The target is a probable 8-oxo-dGTPase (a MutT-like NUDIX hydrolase) from Bacteroidota.

Target sequence: MPKQEISITTDAVIFSTLSNTDYVLLIQRKNDPFKDEWALPGGFLETDETFETGAKRELKEETGLDVKALKQIGVFGAIGRDPRGRTISIAFVGTISSTPKVEAADDAKNAKWWPLNNLPNLAFDHSEIIAKALKAL

Starting nanobody, numbered sequentially along the chain: QVQLVESGGGLVQPGRSLRLSCAASGYTFRSMALAWYRQAPGKQRELVASIYTSGDTDYADSVKGRFTISRDNGKNTVYLQMNSLKPEDTAVYYCNVLLTNYWGQGTQVTVSS

A model of the two together, with the target as the first chain:
Amino acid sequence: MPKQEISITTDAVIFSTLSNTDYVLLIQRKNDPFKDEWALPGGFLETDETFETGAKRELKEETGLDVKALKQIGVFGAIGRDPRGRTISIAFVGTISSTPKVEAADDAKNAKWWPLNNLPNLAFDHSEIIAKALKAL
Amino acid sequence: QVQLVESGGGLVQPGRSLRLSCAASGYTFRSMALAWYRQAPGKQRELVASIYTSGDTDYADSVKGRFTISRDNGKNTVYLQMNSLKPEDTAVYYCNVLLTNYWGQGTQVTVSS
């Protein structure tokens, strides 16, 4: 049986509801593919961590944001979603009541709270992930 | 980048059907969640139907049972089949990549006696 070359990533959709304006936390990508485009905080799962642990780790590494809990909202495995190869994302949602200062680090060159009514271009299928996360609230 | 072109609008009598098409180019169509919105004169643009890459669909309550969204990944096209049209369906219909600023230019649908 040939080995499958399938990677697992996590992505976190963090919403903030402040003064009736909804925001989502995005990072600006440092590297190809989608260099300089905005994306959800996330990355490849490590071999010794759970999906939720991986999502929290990537969130903190890329934005400095530390959250207590995330809710798994779905599995995103559309063929072609990632130009690098076959990648499946386990997506999570979290909410907070403020827009704390975030600081880009690691694989992100920027991190910012974006209003949902004025989103930038998003990498991969991350616009779909955000749409699904909204329905899961 | 992403271009969306709607077609299929027109003037029809109540109770009749129309099928709208939205041809997409640029980004990989199979990885796009797509939607139809509409805007009637003097009203805010509203979501009508959406289709996800999984094939899951959502509909506004006002069109459930009458409208069907579908996609053909081989033709990079999303469709809106509109049956049992009512005067209140009169609007400009827009194709959109969900939660993005990629919009088509719109196609007019007018339902009138």
């Amino acid at each position: 049986m040939p080995k499958q070359e399938i990677s697992i990533t996590t992505d976190a959709v963090i919403f903030s509801t402040l003064s009736n304006t909804d925001y989502v936390l995005l990072i600006q990508r440092k590297n190809d593919p989608f260099k300089d485009e905005w994306a959800l905080p996330g990355g490849f799962l490590e071999t010794d961590e759970t999906f939720e642990t991986g999502a929290k780790r990537e969130l903190k590494e890329e934005t400095g944001l530390d959250v207590k809990a995330l809710k798994q909202i779905g599995v995103f495995g559309a063929i072609g979603r990632d130009p690098r190869g076959r990648t499946i994302s386990i997506a999570f949602v979290g909410t907070i009541s403020s827009t704390p200062k975030v600081e880009a680090a690691d694989d992100a060159k920027n991190a910012k709270w974006w209003p949902l009514n004025n989103l930038p271009n998003l990498a991969f299928d991350h616009s779909e992930i955000i749409a699904k996360a909204l329905k899961a609230l | 980048q992403v271009q969306l072109v709607e077609s299929g609008g027109g003037l029809v009598q109540p109770g009749r059907s129309l099928r709208l098409s939205c041809a997409a180019s640029g980004y990989t169509f199979r990885s796009m969640a797509l939607a139809w919105y509409r805007q009637a004169p003097g009203k805010q643009r509203e979501l009508v139907a959406s289709i996800y890459t999984s094939g899951d669909t959502d509909y506004a309550d006002s069109v459930k049972g009458r409208f069907t969204i579908s996609r053909d990944n081989g033709k990079n096209t999303v469709y809106l089949q509109m049956n049992s049209l009512k005067p209140e369906d009169t609007a400009v219909y827009y194709c959109n990549v969900l939660l993005t600023n990629y919009w088509g230019q719109g196609t007019q649908v007018t339902v009138s006696s």

All structures and binding effects described here are predicted by computation, and none has been measured in the laboratory.

The first candidate combines Y27S and A33I in the binder's CDR1 with S54G in CDR2, and it ranks lower than the starting design. Originally, Y27 lies against target F34 and A33 against target E128, which S54 only grazes. The candidate cannot be placed reliably on the target. Isoleucine may crowd E128, or the lost aromatic ring may matter. The starting design remains the parent sequence, on which new mutations are made and judged.

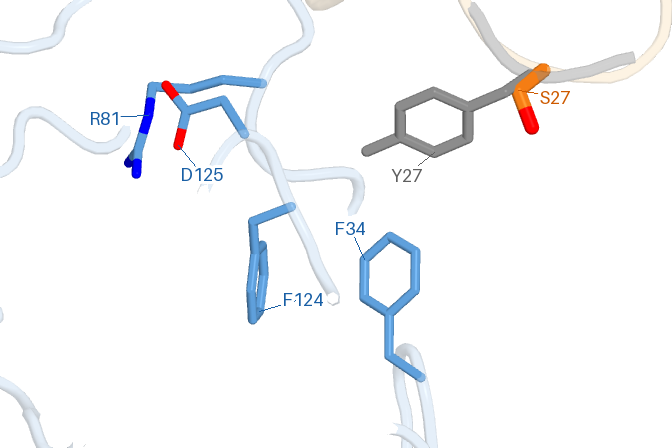
Y27S overlaid on the parent's pose near target F34, R81, F124 and D125, with the old side chain gray, the new one orange and target residues blue. Dashes in these pictures mark polar contacts in a single prediction; the text counts only contacts that most of the models share.

Y52L, in CDR2, is predicted to diminish binding. The binder's tyrosine rests on E128 and K132 of a target helix, whereas the leucine variant has no dependable pose. A flat ring probably covers the aliphatic stems of these charged residues better than a shorter, branched side chain.

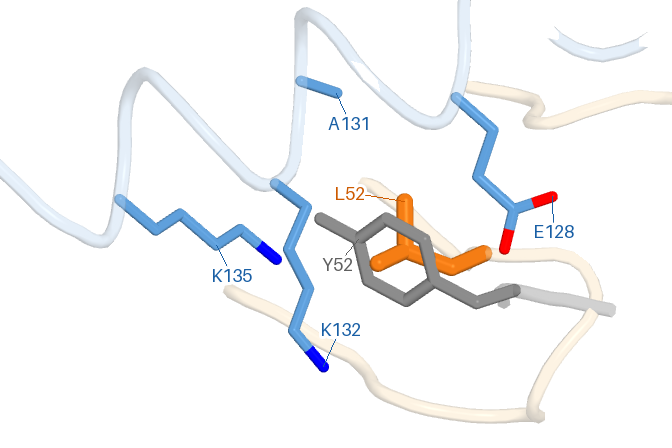
Y52L beside target E128, A131, K132 and K135.

With Y52F and D58F in CDR2 and L98I in CDR3, computed binding goes down. In the parent sequence, Y52 lies on the target helix, D58 forms a salt bridge with target K135, and L98 touches target A131 and makes a backbone hydrogen bond to target S127. The new contacts are uncertain. Phenylalanine cannot replace the charge of D58, a plausible cost that is not tested separately.

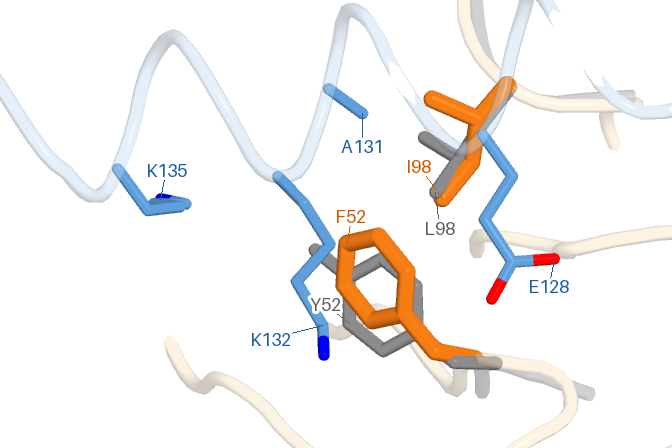
Y52F and L98I with target E128, A131, K132 and K135.

The candidate carrying R30F in CDR1 and Y102W in CDR3 is inferior by the score. Binder R30 only brushes target loop residues A78 and I79, while Y102 lies against target N121 and hydrogen-bonds to it. No trustworthy pose emerges, but tryptophan, being larger and lacking the hydroxyl, may suit N121 less well.

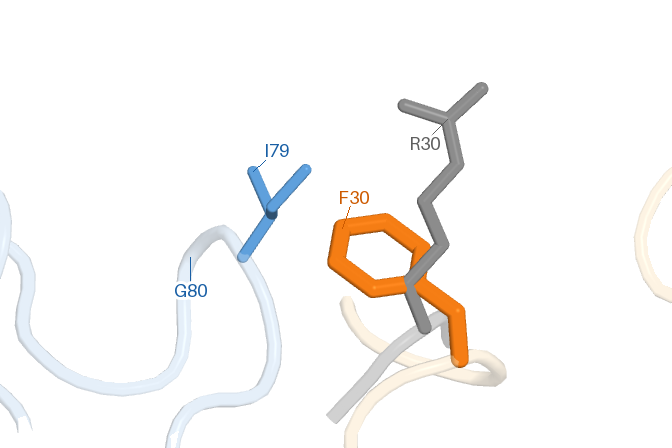
R30F near target I79 and G80.

Together, the CDR2 mutations Y52F and T53S are predicted to boost binding. F52 keeps the tyrosine's contacts with target E128 and K132 and also reaches A131 and K135. S53 retains the hydrogen bonds to E128, including the backbone one, but gives up threonine's packing against target A78 and E128. Shedding a hydroxyl and a methyl may let the ring settle further along the helix. The gain comes despite lost packing of binder Y27 on F34 and Y102 on N121, and loss of the L98 hydrogen bond to S127. Both mutations enter the parent sequence.

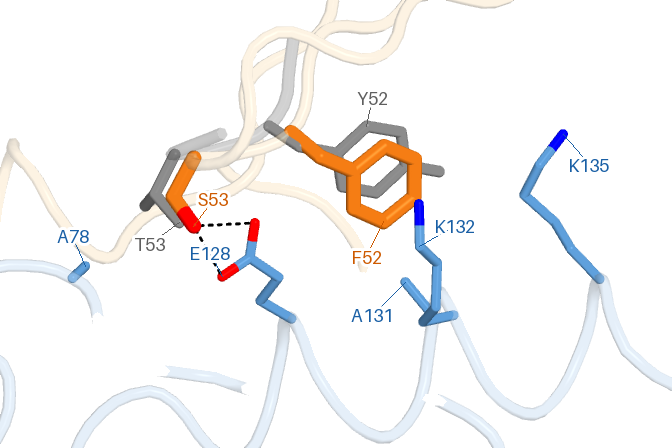
Y52F and T53S with target A78, E128, A131, K132 and K135.

L99F, in CDR3, ranks far lower. The binder's leucine sits on a hydrophobic patch formed by target I130, A131 and L134, and with phenylalanine the binding mode becomes uncertain. Since both side chains are nonpolar, the ring's size or rigidity is the likely problem.

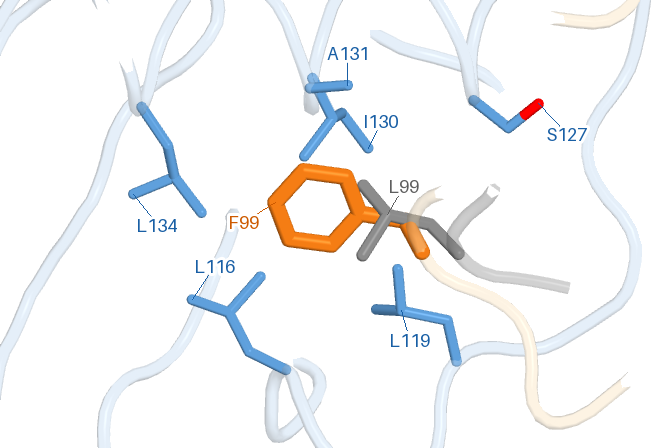
L99F among target L119, S127, I130, A131 and L134.

Computed binding is essentially unchanged by T28S, S31A and M32L in CDR1. Binder position 28 gains a glancing contact with target I79 and G80, position 31 keeps target R81 but loses D125, and position 32 still just skims target E128. Elsewhere, binder Y102 regains its packing on N121, while L98 loses its own on A131. This conservative set appears tolerated, but it is not carried forward.

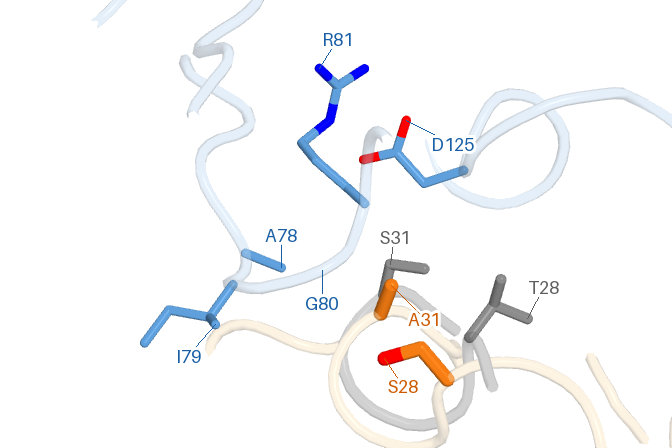
S31A and T28S near target I79, G80, R81 and D125.

A candidate with S31Y, D58Y and V97N, one in each CDR, is predicted to bind much more weakly. In the parent sequence, S31 fits against target R81 and D125, D58 pairs with target K135, and V97 scarcely reaches target S127. Without a reliable new pose, crowding at position 31 and loss of the salt bridge both remain possible causes.

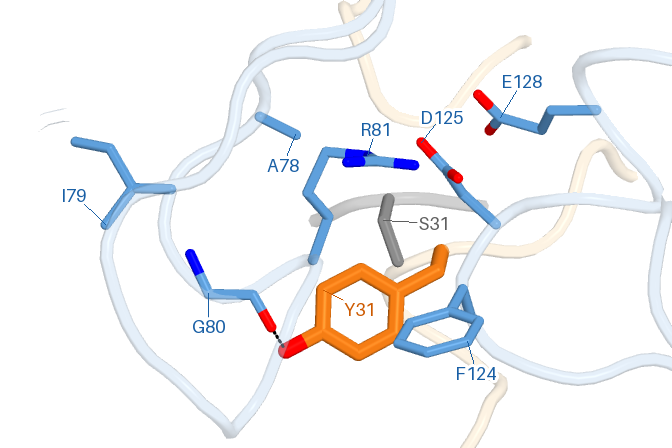
S31Y with target A78, R81, F124, D125 and E128.

F52N and D58Q send computed binding sharply down. These CDR2 mutations remove both the ring spanning target E128, A131, K132 and K135 and the negative charge facing K135. The resulting interface is ill defined, and neutral amides presumably replace neither the broad packing surface nor the ion pair.

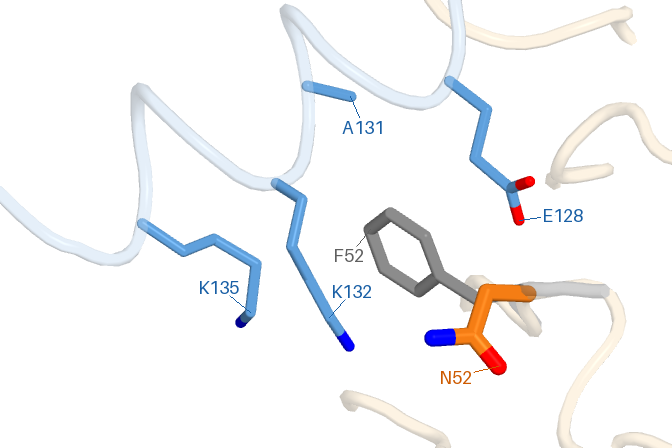
F52N superimposed on the parent's pose, with target E128, A131, K132 and K135.

The combination of R30S and S31A in CDR1 with T57A in CDR2 is superior by the score. Where the binder's arginine only skirts the target loop, S30 hydrogen-bonds to the backbone of I79, and binder T28 now settles against target G80. A31 keeps target R81 but loses D125, and position 57 makes no persistent contact before or after. Smaller side chains may help CDR1 approach this loop. S31A also belongs to the earlier neutral set, which hints at a role for the other two mutations without isolating either. All three join the parent sequence.

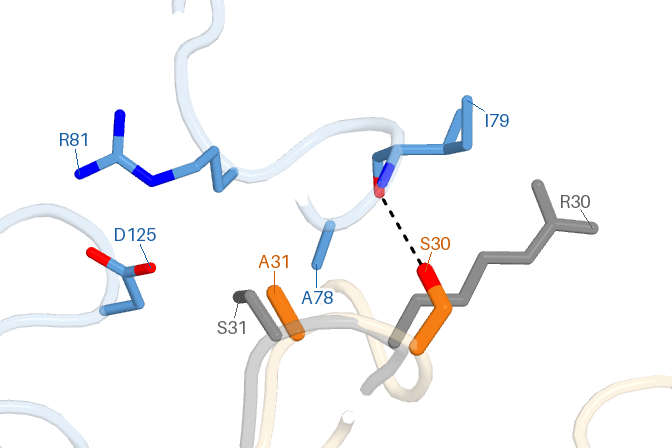
S31A and R30S beside target A78, I79, R81 and D125.

T28S and A33K in CDR1, with F52Q in CDR2, are predicted to diminish binding greatly. Beforehand, binder T28 touches target G80, A33 abuts target E128, and F52 lies along the helix. Afterward, no arrangement can be assigned with confidence. Although lysine complements the charge of E128, it may not fit where alanine does, and losing the ring at position 52 could itself explain the drop.

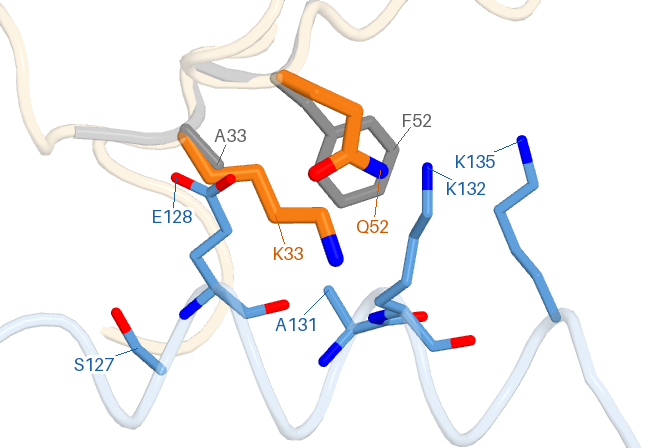
F52Q and A33K overlaid on the parent's pose near target S127, E128, A131, K132 and K135.

With L34M alone, in CDR1, the nanobody is predicted to bind more tightly. Neither leucine nor methionine makes lasting contact with the target, and the hydrogen bond from binder S30 to target I79 disappears, so the contacts do not explain the gain. An effect on packing within the nanobody is conceivable. The parent sequence now includes M34.

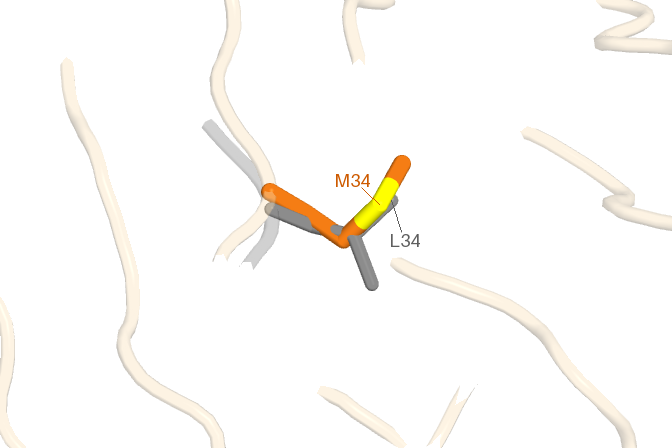
L34M, with no target residue near enough to be drawn.

The candidate bearing D56L and D58G in CDR2 and L99I in CDR3 is far inferior by the score. The binder's aspartates form salt bridges with target K132 and K135, respectively, and L99 covers target I130 and A131. The mutant's placement is unresolved. Removing both acids opposite the lysines is probably costly, although isoleucine's different branching may contribute.

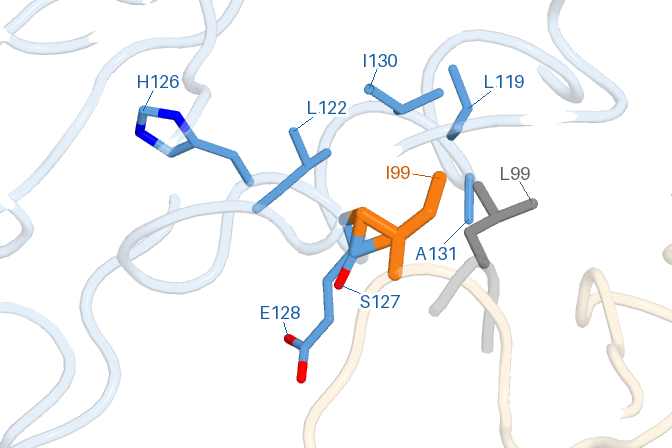
L99I among target L119, L122, S127, I130 and A131.

Computed binding goes down steeply with F52G and D56L in CDR2 and Y102D in CDR3. These mutations remove the binder's ring on the helix, its charge opposite target K132 and the tyrosine resting on target N121. No credible pose is found, and the loss cannot be divided among the three.

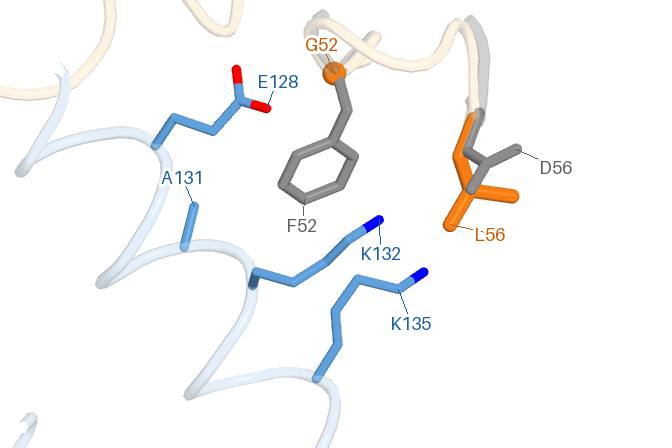
F52G and D56L placed on the parent's pose beside target E128, A131, K132 and K135.

S30V with A31I, both in CDR1, ranks much lower. Like the serine it replaces, V30 only grazes target A78 and I79, while I31 keeps target R81 and adds A78 and D125. The contacts alone therefore do not account for the decline. Branched side chains may fit poorly against these loops, an inference consistent with the result for the candidate containing S31Y.

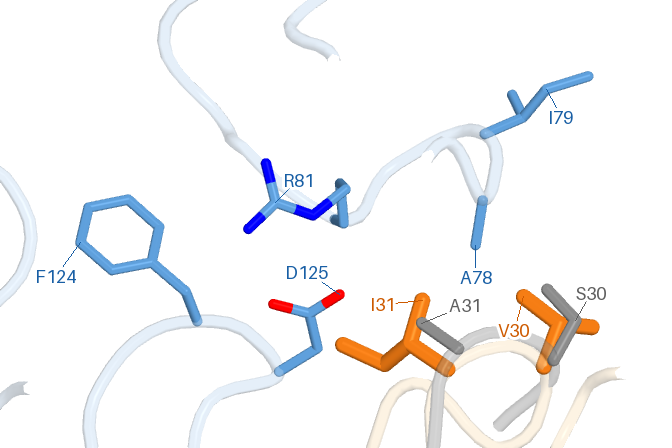
A31I and S30V with target A78, I79, R81, F124 and D125.

The best design overall carries R30S, S31A, L34M, Y52F, T53S and T57A. It ranks far higher than the starting nanobody, and its interface is predicted with confidence.

Final sequence: QVQLVESGGGLVQPGRSLRLSCAASGYTFSAMAMAWYRQAPGKQRELVASIFSSGDADYADSVKGRFTISRDNGKNTVYLQMNSLKPEDTAVYYCNVLLTNYWGQGTQVTVSS

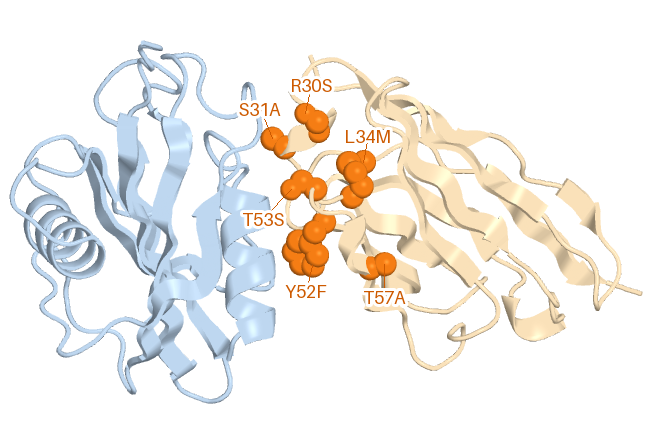
The final complex, with the target pale blue, the binder pale orange and side chains that differ from the start as orange spheres.

The predictions favor a binder built around the target helix that runs through E128, A131, K132 and K135. Binder position 52 is best served by an aromatic ring along that helix, here phenylalanine accompanied by serine at 53. S53 and the small A33 engage target E128 through hydrogen bonds, those of A33 involving the backbone. Aspartates at 56 and 58 pair with target K132 and K135, and leucine at 99 fits the nonpolar patch at target I130 and A131.

On the neighboring target loops, the final model has binder T28 on G80, A31 on R81, M32 on D125, and N101 and Y102 at N121. Small side chains are favored at binder positions 30 and 31, as is methionine at 34, although it makes no steady target contact.

The predictions disfavor a nonaromatic residue at 52 and phenylalanine at 99, each supported by a single-mutation candidate. They also argue against bulk at 31 or 33, removal of the acids at 56 and 58, and replacement of Y102, though that evidence comes only from combined mutations.